# Shaping a minibinder for Sphingomonas FliL

The target is FliL, a flagellar protein from Sphingomonas, though the sequence used here may cover just one domain. The site centres on a β-strand near its C-terminus, flanked by helix and loop residues. A 92-residue minibinder lays its own third strand alongside, with its first helix nearby.

Target sequence: MRRSLLRALLPLVLVAADRGADIRGYITDRPIVYVDPIELPLFEGGTISGRMRVRLALQASDSNGALRLYQQRPEARSALLIALIDFDRAECGPLAPINAERMSGVLNRAMQRTGMSDARQVLILEVTSEPI

Starting binder: DKEEREKLREKKDERKEELIEKVEEKGKLSAEEIKELVEEVFSEDEELEIISLEVEDKDGSGLLFNIHLDLRLKDGKVPFPNTYFQLFIPEN

Structure prediction before any mutation:
Amino acid sequence: MRRSLLRALLPLVLVAADRGADIRGYITDRPIVYVDPIELPLFEGGTISGRMRVRLALQASDSNGALRLYQQRPEARSALLIALIDFDRAECGPLAPINAERMSGVLNRAMQRTGMSDARQVLILEVTSEPI
Amino acid sequence: DKEEREKLREKKDERKEELIEKVEEKGKLSAEEIKELVEEVFSEDEELEIISLEVEDKDGSGLLFNIHLDLRLKDGKVPFPNTYFQLFIPEN
Repeated sequence: MRRSLLRALLPLVLVAADRGADIRGYITDRPIVYVDPIELPLFEGGTISGRMRVRLALQASDSNGALRLYQQRPEARSALLIALIDFDRAECGPLAPINAERMSGVLNRAMQRTGMSDARQVLILEVTSEPI
Repeated sequence: DKEEREKLREKKDERKEELIEKVEEKGKLSAEEIKELVEEVFSEDEELEIISLEVEDKDGSGLLFNIHLDLRLKDGKVPFPNTYFQLFIPEN
């Protein structure tokens, strides 16, 4: 009985990744580390014409890895921000759909380049772009 | 302008939570079934309009869906935002 209730709750946690568990991430079987949201301007012809908001998380290799990643959150966010700035300039505009597949690749490569091997995957919890 | 964007964001978040609840109830779904569910859930809010919707089974296993959803407020003046999110399903 009690094991059945726990199994029923597992889909809830994974499906609702943006419902926010403990920001430290090491307390659960889901070693996720949340990144503070990133907002960037969108450009068209050198003029700011929109806004992009990106909500991200890092999937850690294990609970100890999540703890180490949590301590490195500012550095991780900086790397992701730099990658998003480059992505934004090259591939984004208020009239163009967000290429989420390219964004995911860029963000994952950026984390790999940091040497933070505890970060297995960057999860895109949500990205929204809108014109001003 | 800011008020309109915040209202749209709040409504989107409410519908996203409802979507998650329904996915939990229904269990494993195909990309087409996820698309139908998104249409159903987001259409429940009479103030929202779905401009476009695409759903992809990105890892091929039914465990990760990429959802591209463009929404606006029907009476809104703010041009619609382009929205992307991932829906993660637990592994078996």

All structures and outcomes here are computed rather than measured. Every mutation is in the binder, and each mutant is built on the running best and compared with it.

## 1. p.Phe88Pro

Phe88, in the binder's third strand, rests against the target's Leu123. After p.Phe88Pro, predicted affinity stands above that of the running best, here the starting design.

The binder shifts, and both Pro88 and its Ile20 now meet the target's Tyr26. The compact proline probably lets it settle against this aromatic ring, even though binder Glu91 ends up near the target's similarly charged Asp29. Pro88 is carried forward.

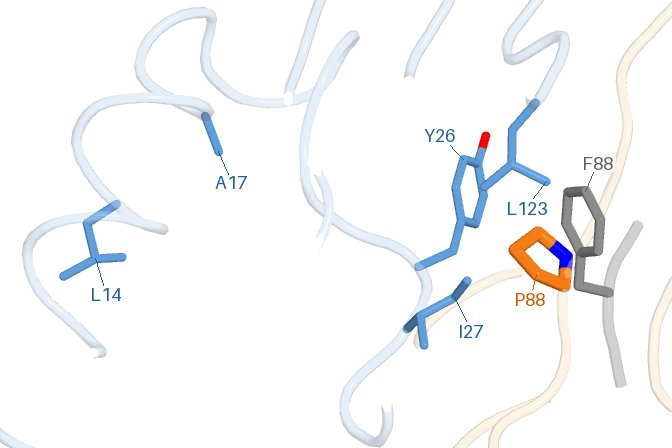
The p.Phe88Pro site with target Tyr26, Ile27 and Leu123, showing the old side chain in gray, the new in orange and target residues in blue. Only one of the repeated predictions is pictured each time, with dashes for its possible hydrogen bonds; the description keeps to bonds found in a majority of the models.

## 2. p.Lys16Met + p.Phe80Met + p.Pro88Phe

The binder's helical Lys16 hydrogen-bonds to the target's Tyr26 and Leu125 backbone. Its loop residue Phe80 has no lasting contact, while Pro88 leans on target Tyr26. Think of this trio as a predicted downgrade to binding.

The mutant has no reliable placement. Methionine cannot make lysine's hydrogen bonds, and Phe88 undoes the earlier gain, so either could contribute.

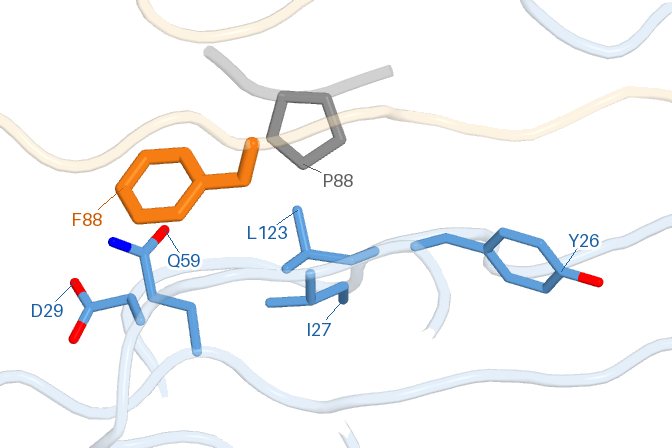
A close-up of p.Pro88Phe with target Tyr26, Ile27 and Leu123.

## 3. p.Lys12Asn

Lys12, on the binder's first helix, forms a salt bridge with the target's Glu126. In predicted binding, p.Lys12Asn versus the running best ends with the advantage to the running best.

No trustworthy arrangement emerges. Asparagine is shorter and uncharged, so the likely cost is the salt bridge to the target's strand.

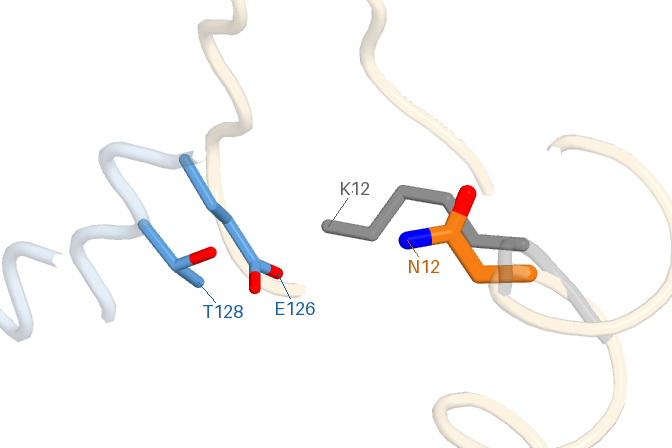
The p.Lys12Asn site beside target Glu126 and Thr128.

## 4. p.Arg9Asp

Arg9, on the same binder helix, sits near another positive charge, the target's Arg53. For the p.Arg9Asp mutant, modelled affinity stays about level with the running best.

Asp9 forms a salt bridge with Arg53 but also approaches the target's negative Glu126, and binder Lys12 now lies near Arg53. Attraction and repulsion may cancel on this patch of mixed charge. Arg9 stays.

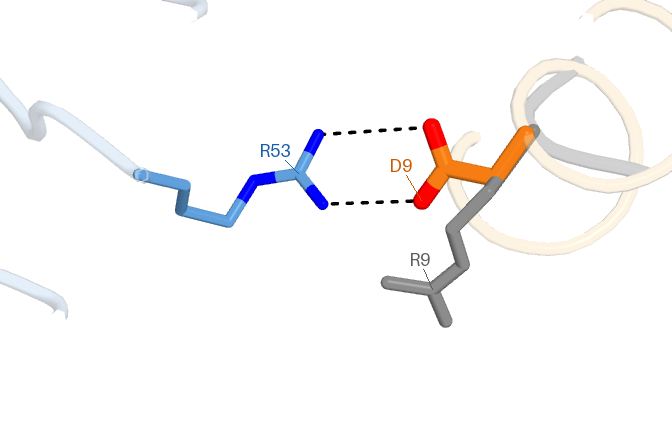
An overlay of p.Arg9Asp near target Arg53.

## 5. p.Gln86Asn + p.Pro88Leu + p.Asn92Gln

Gln86, in the binder's third strand, nestles against the target's Ile124 and hydrogen-bonds to its backbone through both main chain and side chain. Binder Pro88 contacts target Tyr26, and the terminal Asn92 grazes target Asp29. With all three changed, expected affinity stands far below that of the running best.

The complex cannot be placed with confidence. The two strand mutations are the natural suspects, but this mutant cannot separate them.

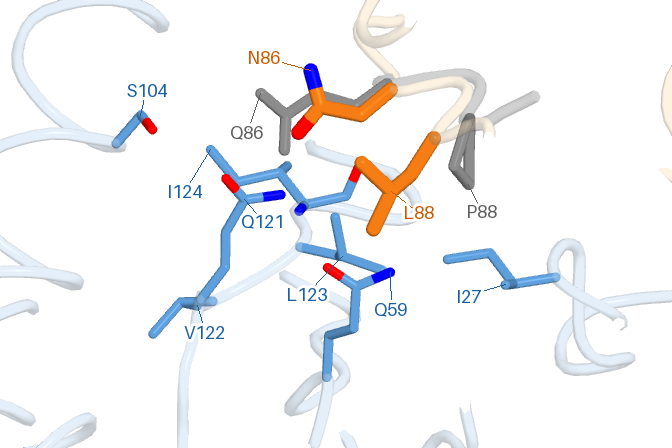
An overlay of p.Gln86Asn + p.Pro88Leu with target Ile27, Leu123 and Ile124.

## 6. p.Gln86Asn

Here the binder's Gln86, with its hydrogen bonds to target Ile124, changes alone. Think of p.Gln86Asn as a large downgrade to predicted binding.

Again the docking is uncertain. Asparagine keeps the amide but is one methylene shorter, which suggests that reaching the target's backbone matters. This mutation could by itself account for the previous result.

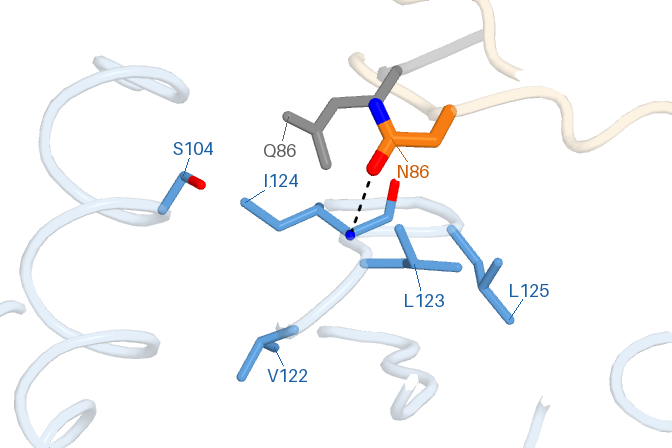
The p.Gln86Asn site with target Ser104, Leu123 and Ile124.

## 7. p.Lys12Arg + p.Pro88Glu + p.Glu91Asp

Binder Lys12 pairs with target Glu126, and binder Pro88 with target Tyr26. In the binder's tail, Glu91 makes a salt bridge to the target's Arg30 while lying near its Asp29. Comparing computed binding, the advantage goes to the running best by a wide margin.

No dependable complex is found. Two mutations preserve charge but alter reach, and Glu88 brings charge to a largely nonpolar patch. Their separate effects are unknown.

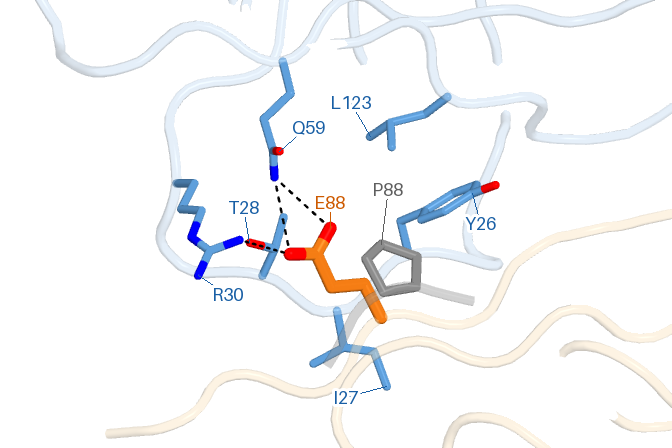
A close-up of p.Pro88Glu with target Tyr26, Ile27, Arg30 and Leu123.

## 8. p.Lys12Arg + p.Tyr84Ser + p.Gln86Phe

The binder's strand residue Tyr84 lies against the target's Ala100, Ile124 and Val127, sharing a backbone hydrogen bond with the last. Binder Lys12 and Gln86 hold target Glu126 and Ile124, respectively. For this mutant, predicted affinity falls steeply.

Its position on the target is unresolved. Phenylalanine cannot replace glutamine's side-chain hydrogen bond, and serine offers little nonpolar surface, though neither is tested alone.

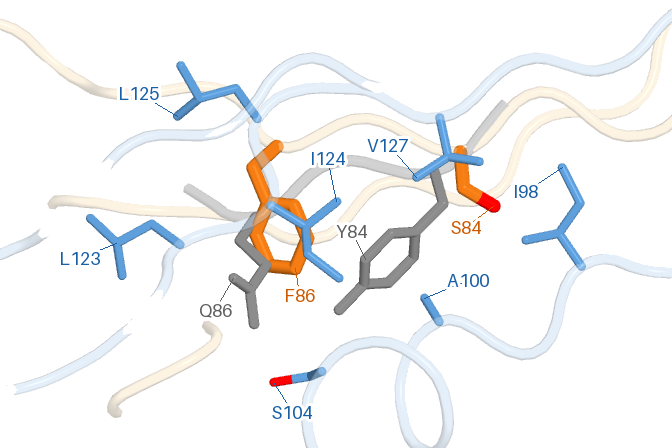
The p.Tyr84Ser + p.Gln86Phe sites with target Ile98, Ala100, Ile124 and Val127.

## 9. p.Pro81Gln

Pro81, in the loop before the binder's third strand, only brushes the target's Thr128, Ser129 and Glu130. After p.Pro81Gln, modelled affinity stands roughly level with that of the running best.

Gln81 makes firmer contact with Thr128, but this peripheral touch apparently adds little. Pro81 is retained.

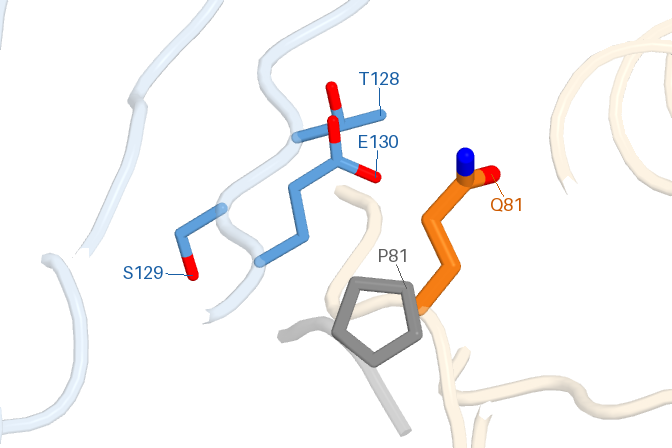
The p.Pro81Gln site beside target Thr128, Ser129 and Glu130.

## 10. p.Arg9Asp + p.Gln86Tyr + p.Pro90Phe

Binder Arg9 lies near target Arg53, binder Gln86 bonds to target Ile124, and Pro90 in the binder's tail skims target Thr28. Think of this combination as a major predicted downgrade to binding.

No convincing docking results. Asp9 was neutral alone, so suspicion falls on the other two, especially given how poorly asparagine served at position 86.

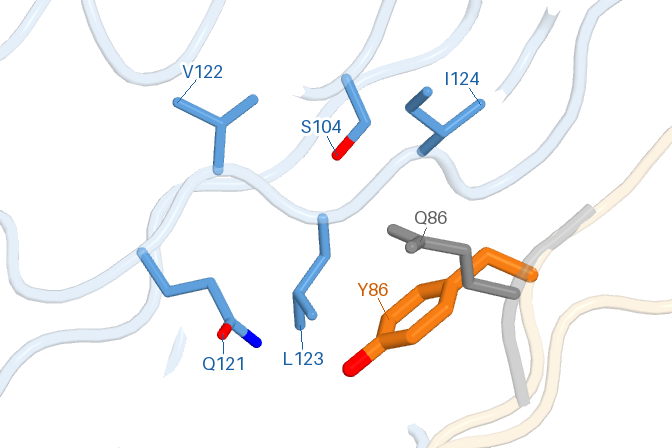
An overlay of p.Gln86Tyr with target Ser104, Leu123 and Ile124.

## 11. p.Arg5Lys + p.Phe85Met

Arg5, early in the binder's first helix, lies against the target's Glu130 and forms a salt bridge with it. Binder Phe85, on the third strand, touches target Glu126. Set this pair against the running best, and the running best has the advantage in expected binding.

The mutant's placement is unreliable. Both swaps look conservative, but each removes a flat group, guanidinium or phenyl, that may help the fit.

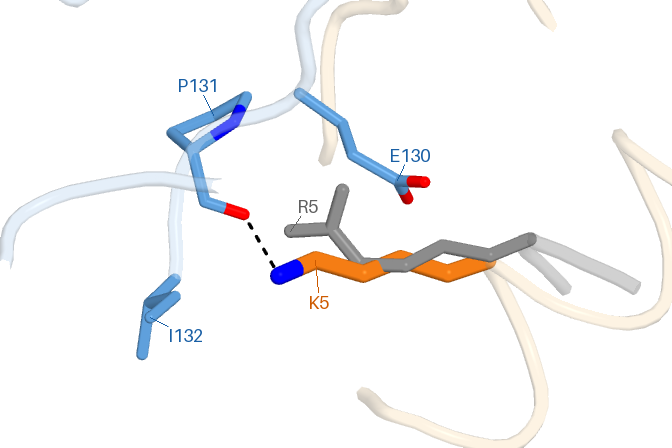
The p.Arg5Lys site with target Glu130, Pro131 and Ile132.

## 12. p.Val78Ala + p.Tyr84Val

The binder's loop residue Val78 makes no consistent target contact, while its Tyr84 covers the target's Ala100, Ile124 and Val127. For this mutant, predicted affinity rises sharply.

Ala78 also stays clear of the target. Val84 keeps the backbone bond to Val127 and now meets the target's Ile98. Binder Lys16 and Lys58 gain salt bridges to target Glu126 and Glu101, respectively, and binder Ile20 reaches target Ile27. Valine favors strands and may let the chains sit closer, although this pair alone cannot assign the credit. Both mutations are carried forward.

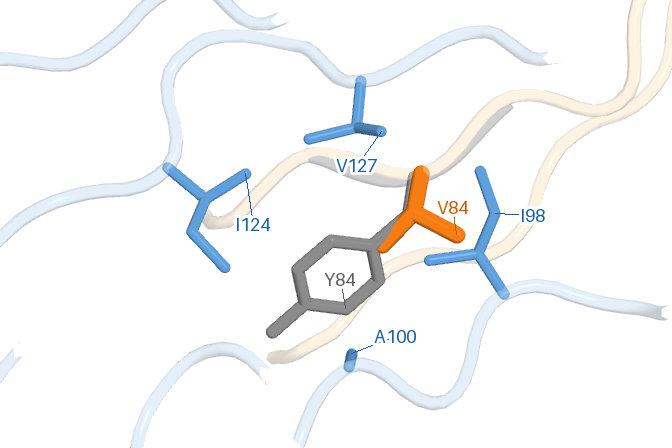
A close-up of p.Tyr84Val with target Ile98, Ala100, Ile124 and Val127.

## 13. p.Ile20Phe + p.Glu56Ser + p.Ile89Met

The binder's helical Ile20 contacts the target's Gly25, Tyr26 and Ile27. Glu56, in the binder's first strand, sits near the like charge of target Glu101, and binder Ile89 grazes target Ile27. After these mutations, computed affinity stands above that of the running best.

Phe20 keeps Tyr26 and Ile27, Ser56 lightly touches Glu101, and Met89 still just grazes Ile27. Binder Lys58 trades its salt bridge for a hydrogen bond to target Ser104, and binder Leu64 meets target Leu123. Relief of repulsion at position 56 is a plausible, unisolated cause. All three are kept.

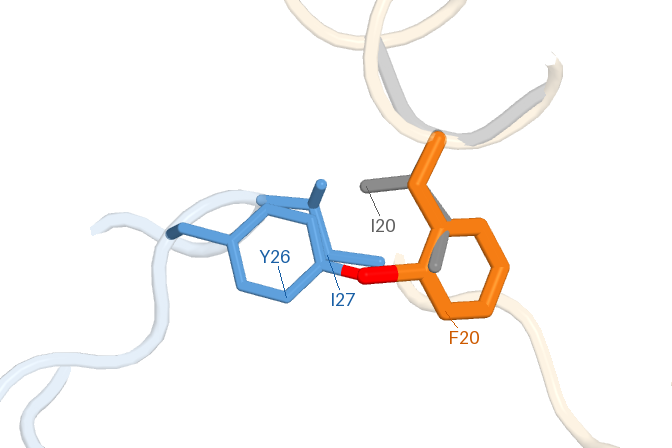
An overlay of p.Ile20Phe with target Tyr26 and Ile27.

## 14. p.Val84Tyr

The binder's Val84 sits against target Ile98 and shares a backbone bond with target Val127. Think of p.Val84Tyr as a large downgrade to modelled binding.

Tyrosine keeps that bond and regains its old contacts, but binder Asn66 loses target Ala100 and binder Pro79 loses target Pro131. The bulky ring probably props the surfaces apart. This reversal points to Val84 as the main source of the gain in mutant 12, and it stays.

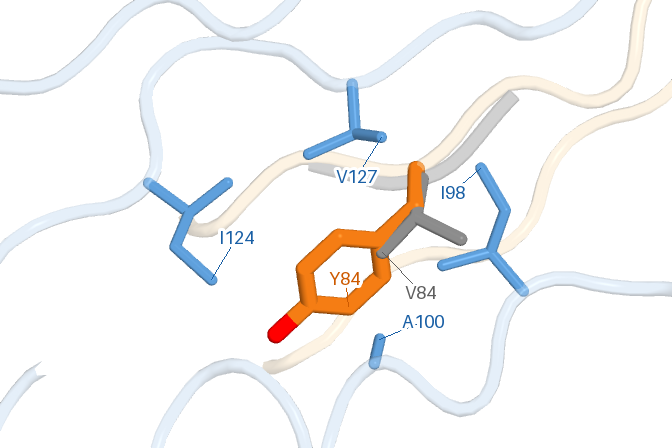
The p.Val84Tyr site with target Ile98, Ala100, Ile124 and Val127.

## 15. p.Lys12Tyr + p.Pro79Met + p.Asn82Asp

Binder Lys12 bridges to target Glu126, and the binder's loop residue Pro79 rests on target Pro131. Asn82, opening the third strand, touches the target's Pro97 and Ile98 and pairs with its Ser129 backbone. On predicted binding, the running best holds a large advantage over this mutant.

Tyr12 scarcely reaches Glu126, and Met79 loses steady contact. Asp82 keeps its neighbors but swaps the Ser129 bond for one to the Ile98 backbone. Binder Arg9 picks up a salt bridge to Glu126 as binder Thr83 loses touch with it, apparently too little compensation.

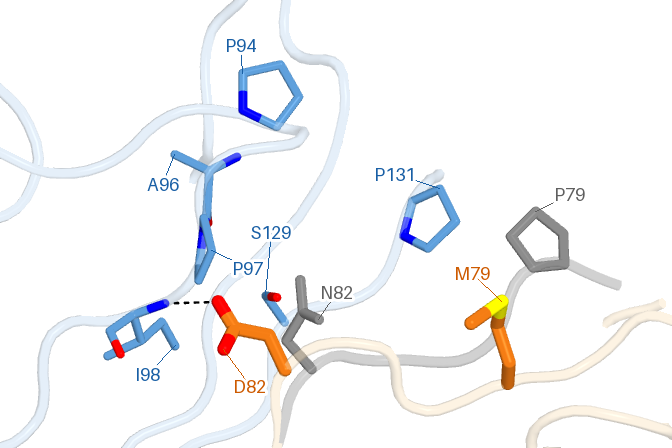
The p.Pro79Met + p.Asn82Asp sites with target Pro97, Ile98, Ser129 and Pro131.

## 16. p.Phe20Ile

Phe20, on the binder's first helix, lies against the target's Tyr26 and Ile27. For the p.Phe20Ile mutant, expected affinity rises.

Ile20 retains Tyr26, and binder Glu24 gains a hydrogen bond to the Ile27 backbone. Binder Leu64 loses target Leu123, and binder Glu91 loses a backbone bond to target Asp29. The smaller side chain may seat the helix better, which implies that mutant 13 gained through Ser56, Met89 or both. Ile20 is carried forward.

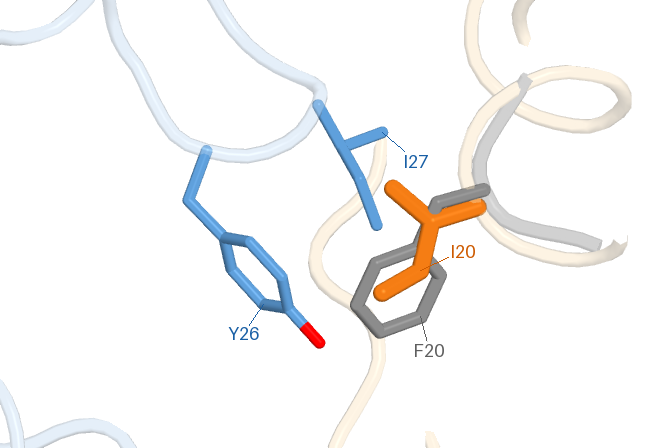
The p.Phe20Ile site with target Tyr26 and Ile27.

## 17. p.Asn82Asp

The binder's Asn82 contacts target Ile98 and pairs with the target's Ser129 backbone. After p.Asn82Asp, predicted affinity stands about level with that of the running best.

Asp82 keeps both interactions and adds a hydrogen bond to the Ile98 backbone, with no clear benefit. The loss in mutant 15 therefore more likely involves Tyr12 or Met79. Asn82 remains.

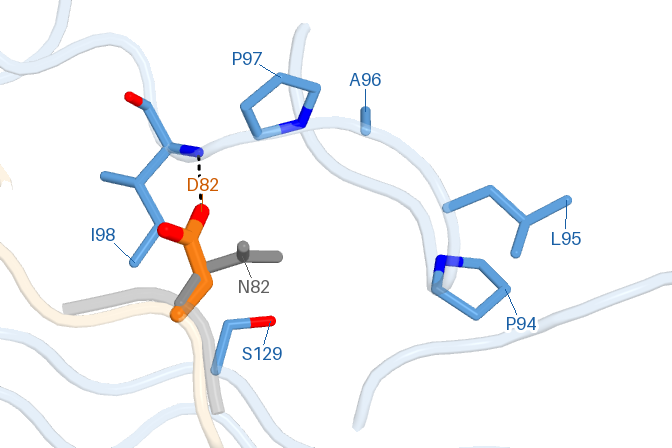
A close-up of p.Asn82Asp with target Pro97, Ile98 and Ser129.

## What FliL wants from a binder

The best design is mutant 16, which differs from the start by p.Glu56Ser + p.Val78Ala + p.Tyr84Val + p.Phe88Pro + p.Ile89Met. Its interface is modelled with confidence, and its predicted binding is far better than the starting design's.

Final binder: DKEEREKLREKKDERKEELIEKVEEKGKLSAEEIKELVEEVFSEDEELEIISLEVSDKDGSGLLFNIHLDLRLKDGKAPFPNTVFQLPMPEN

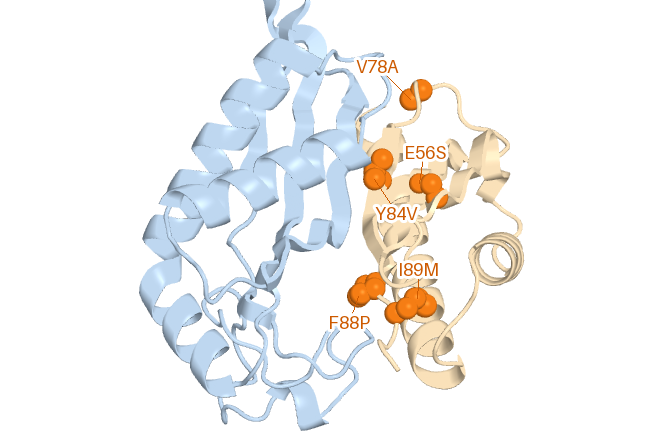
The whole final complex, with the target in pale blue, the binder in pale orange and side chains that differ from the start as orange spheres.

The predictions favor strand pairing, with binder positions 82, 84 and 86 bonded to the backbones of target Ser129, Val127 and Ile124. Position 84 suits a compact, branched, nonpolar valine beside target Ile98. Position 86 favors glutamine, whose amide reaches the target's backbone, while 82 accepts asparagine or aspartate.

Around the target's Tyr26 and Ile27, the models prefer modest nonpolar side chains, with proline at binder position 88 and isoleucine at 20. Lysine at binder position 12 supplies a salt bridge to target Glu126, supported by binder Lys16. An uncharged binder residue 56 near target Glu101 may also help, though it is never tested alone.

The predictions argue against aromatic bulk at binder positions 20, 84 and 88, shortening Gln86, or giving up the charge of Lys12. An extra contact is not enough by itself, since those gained at binder positions 9, 81 and 82 leave predicted binding about where it was.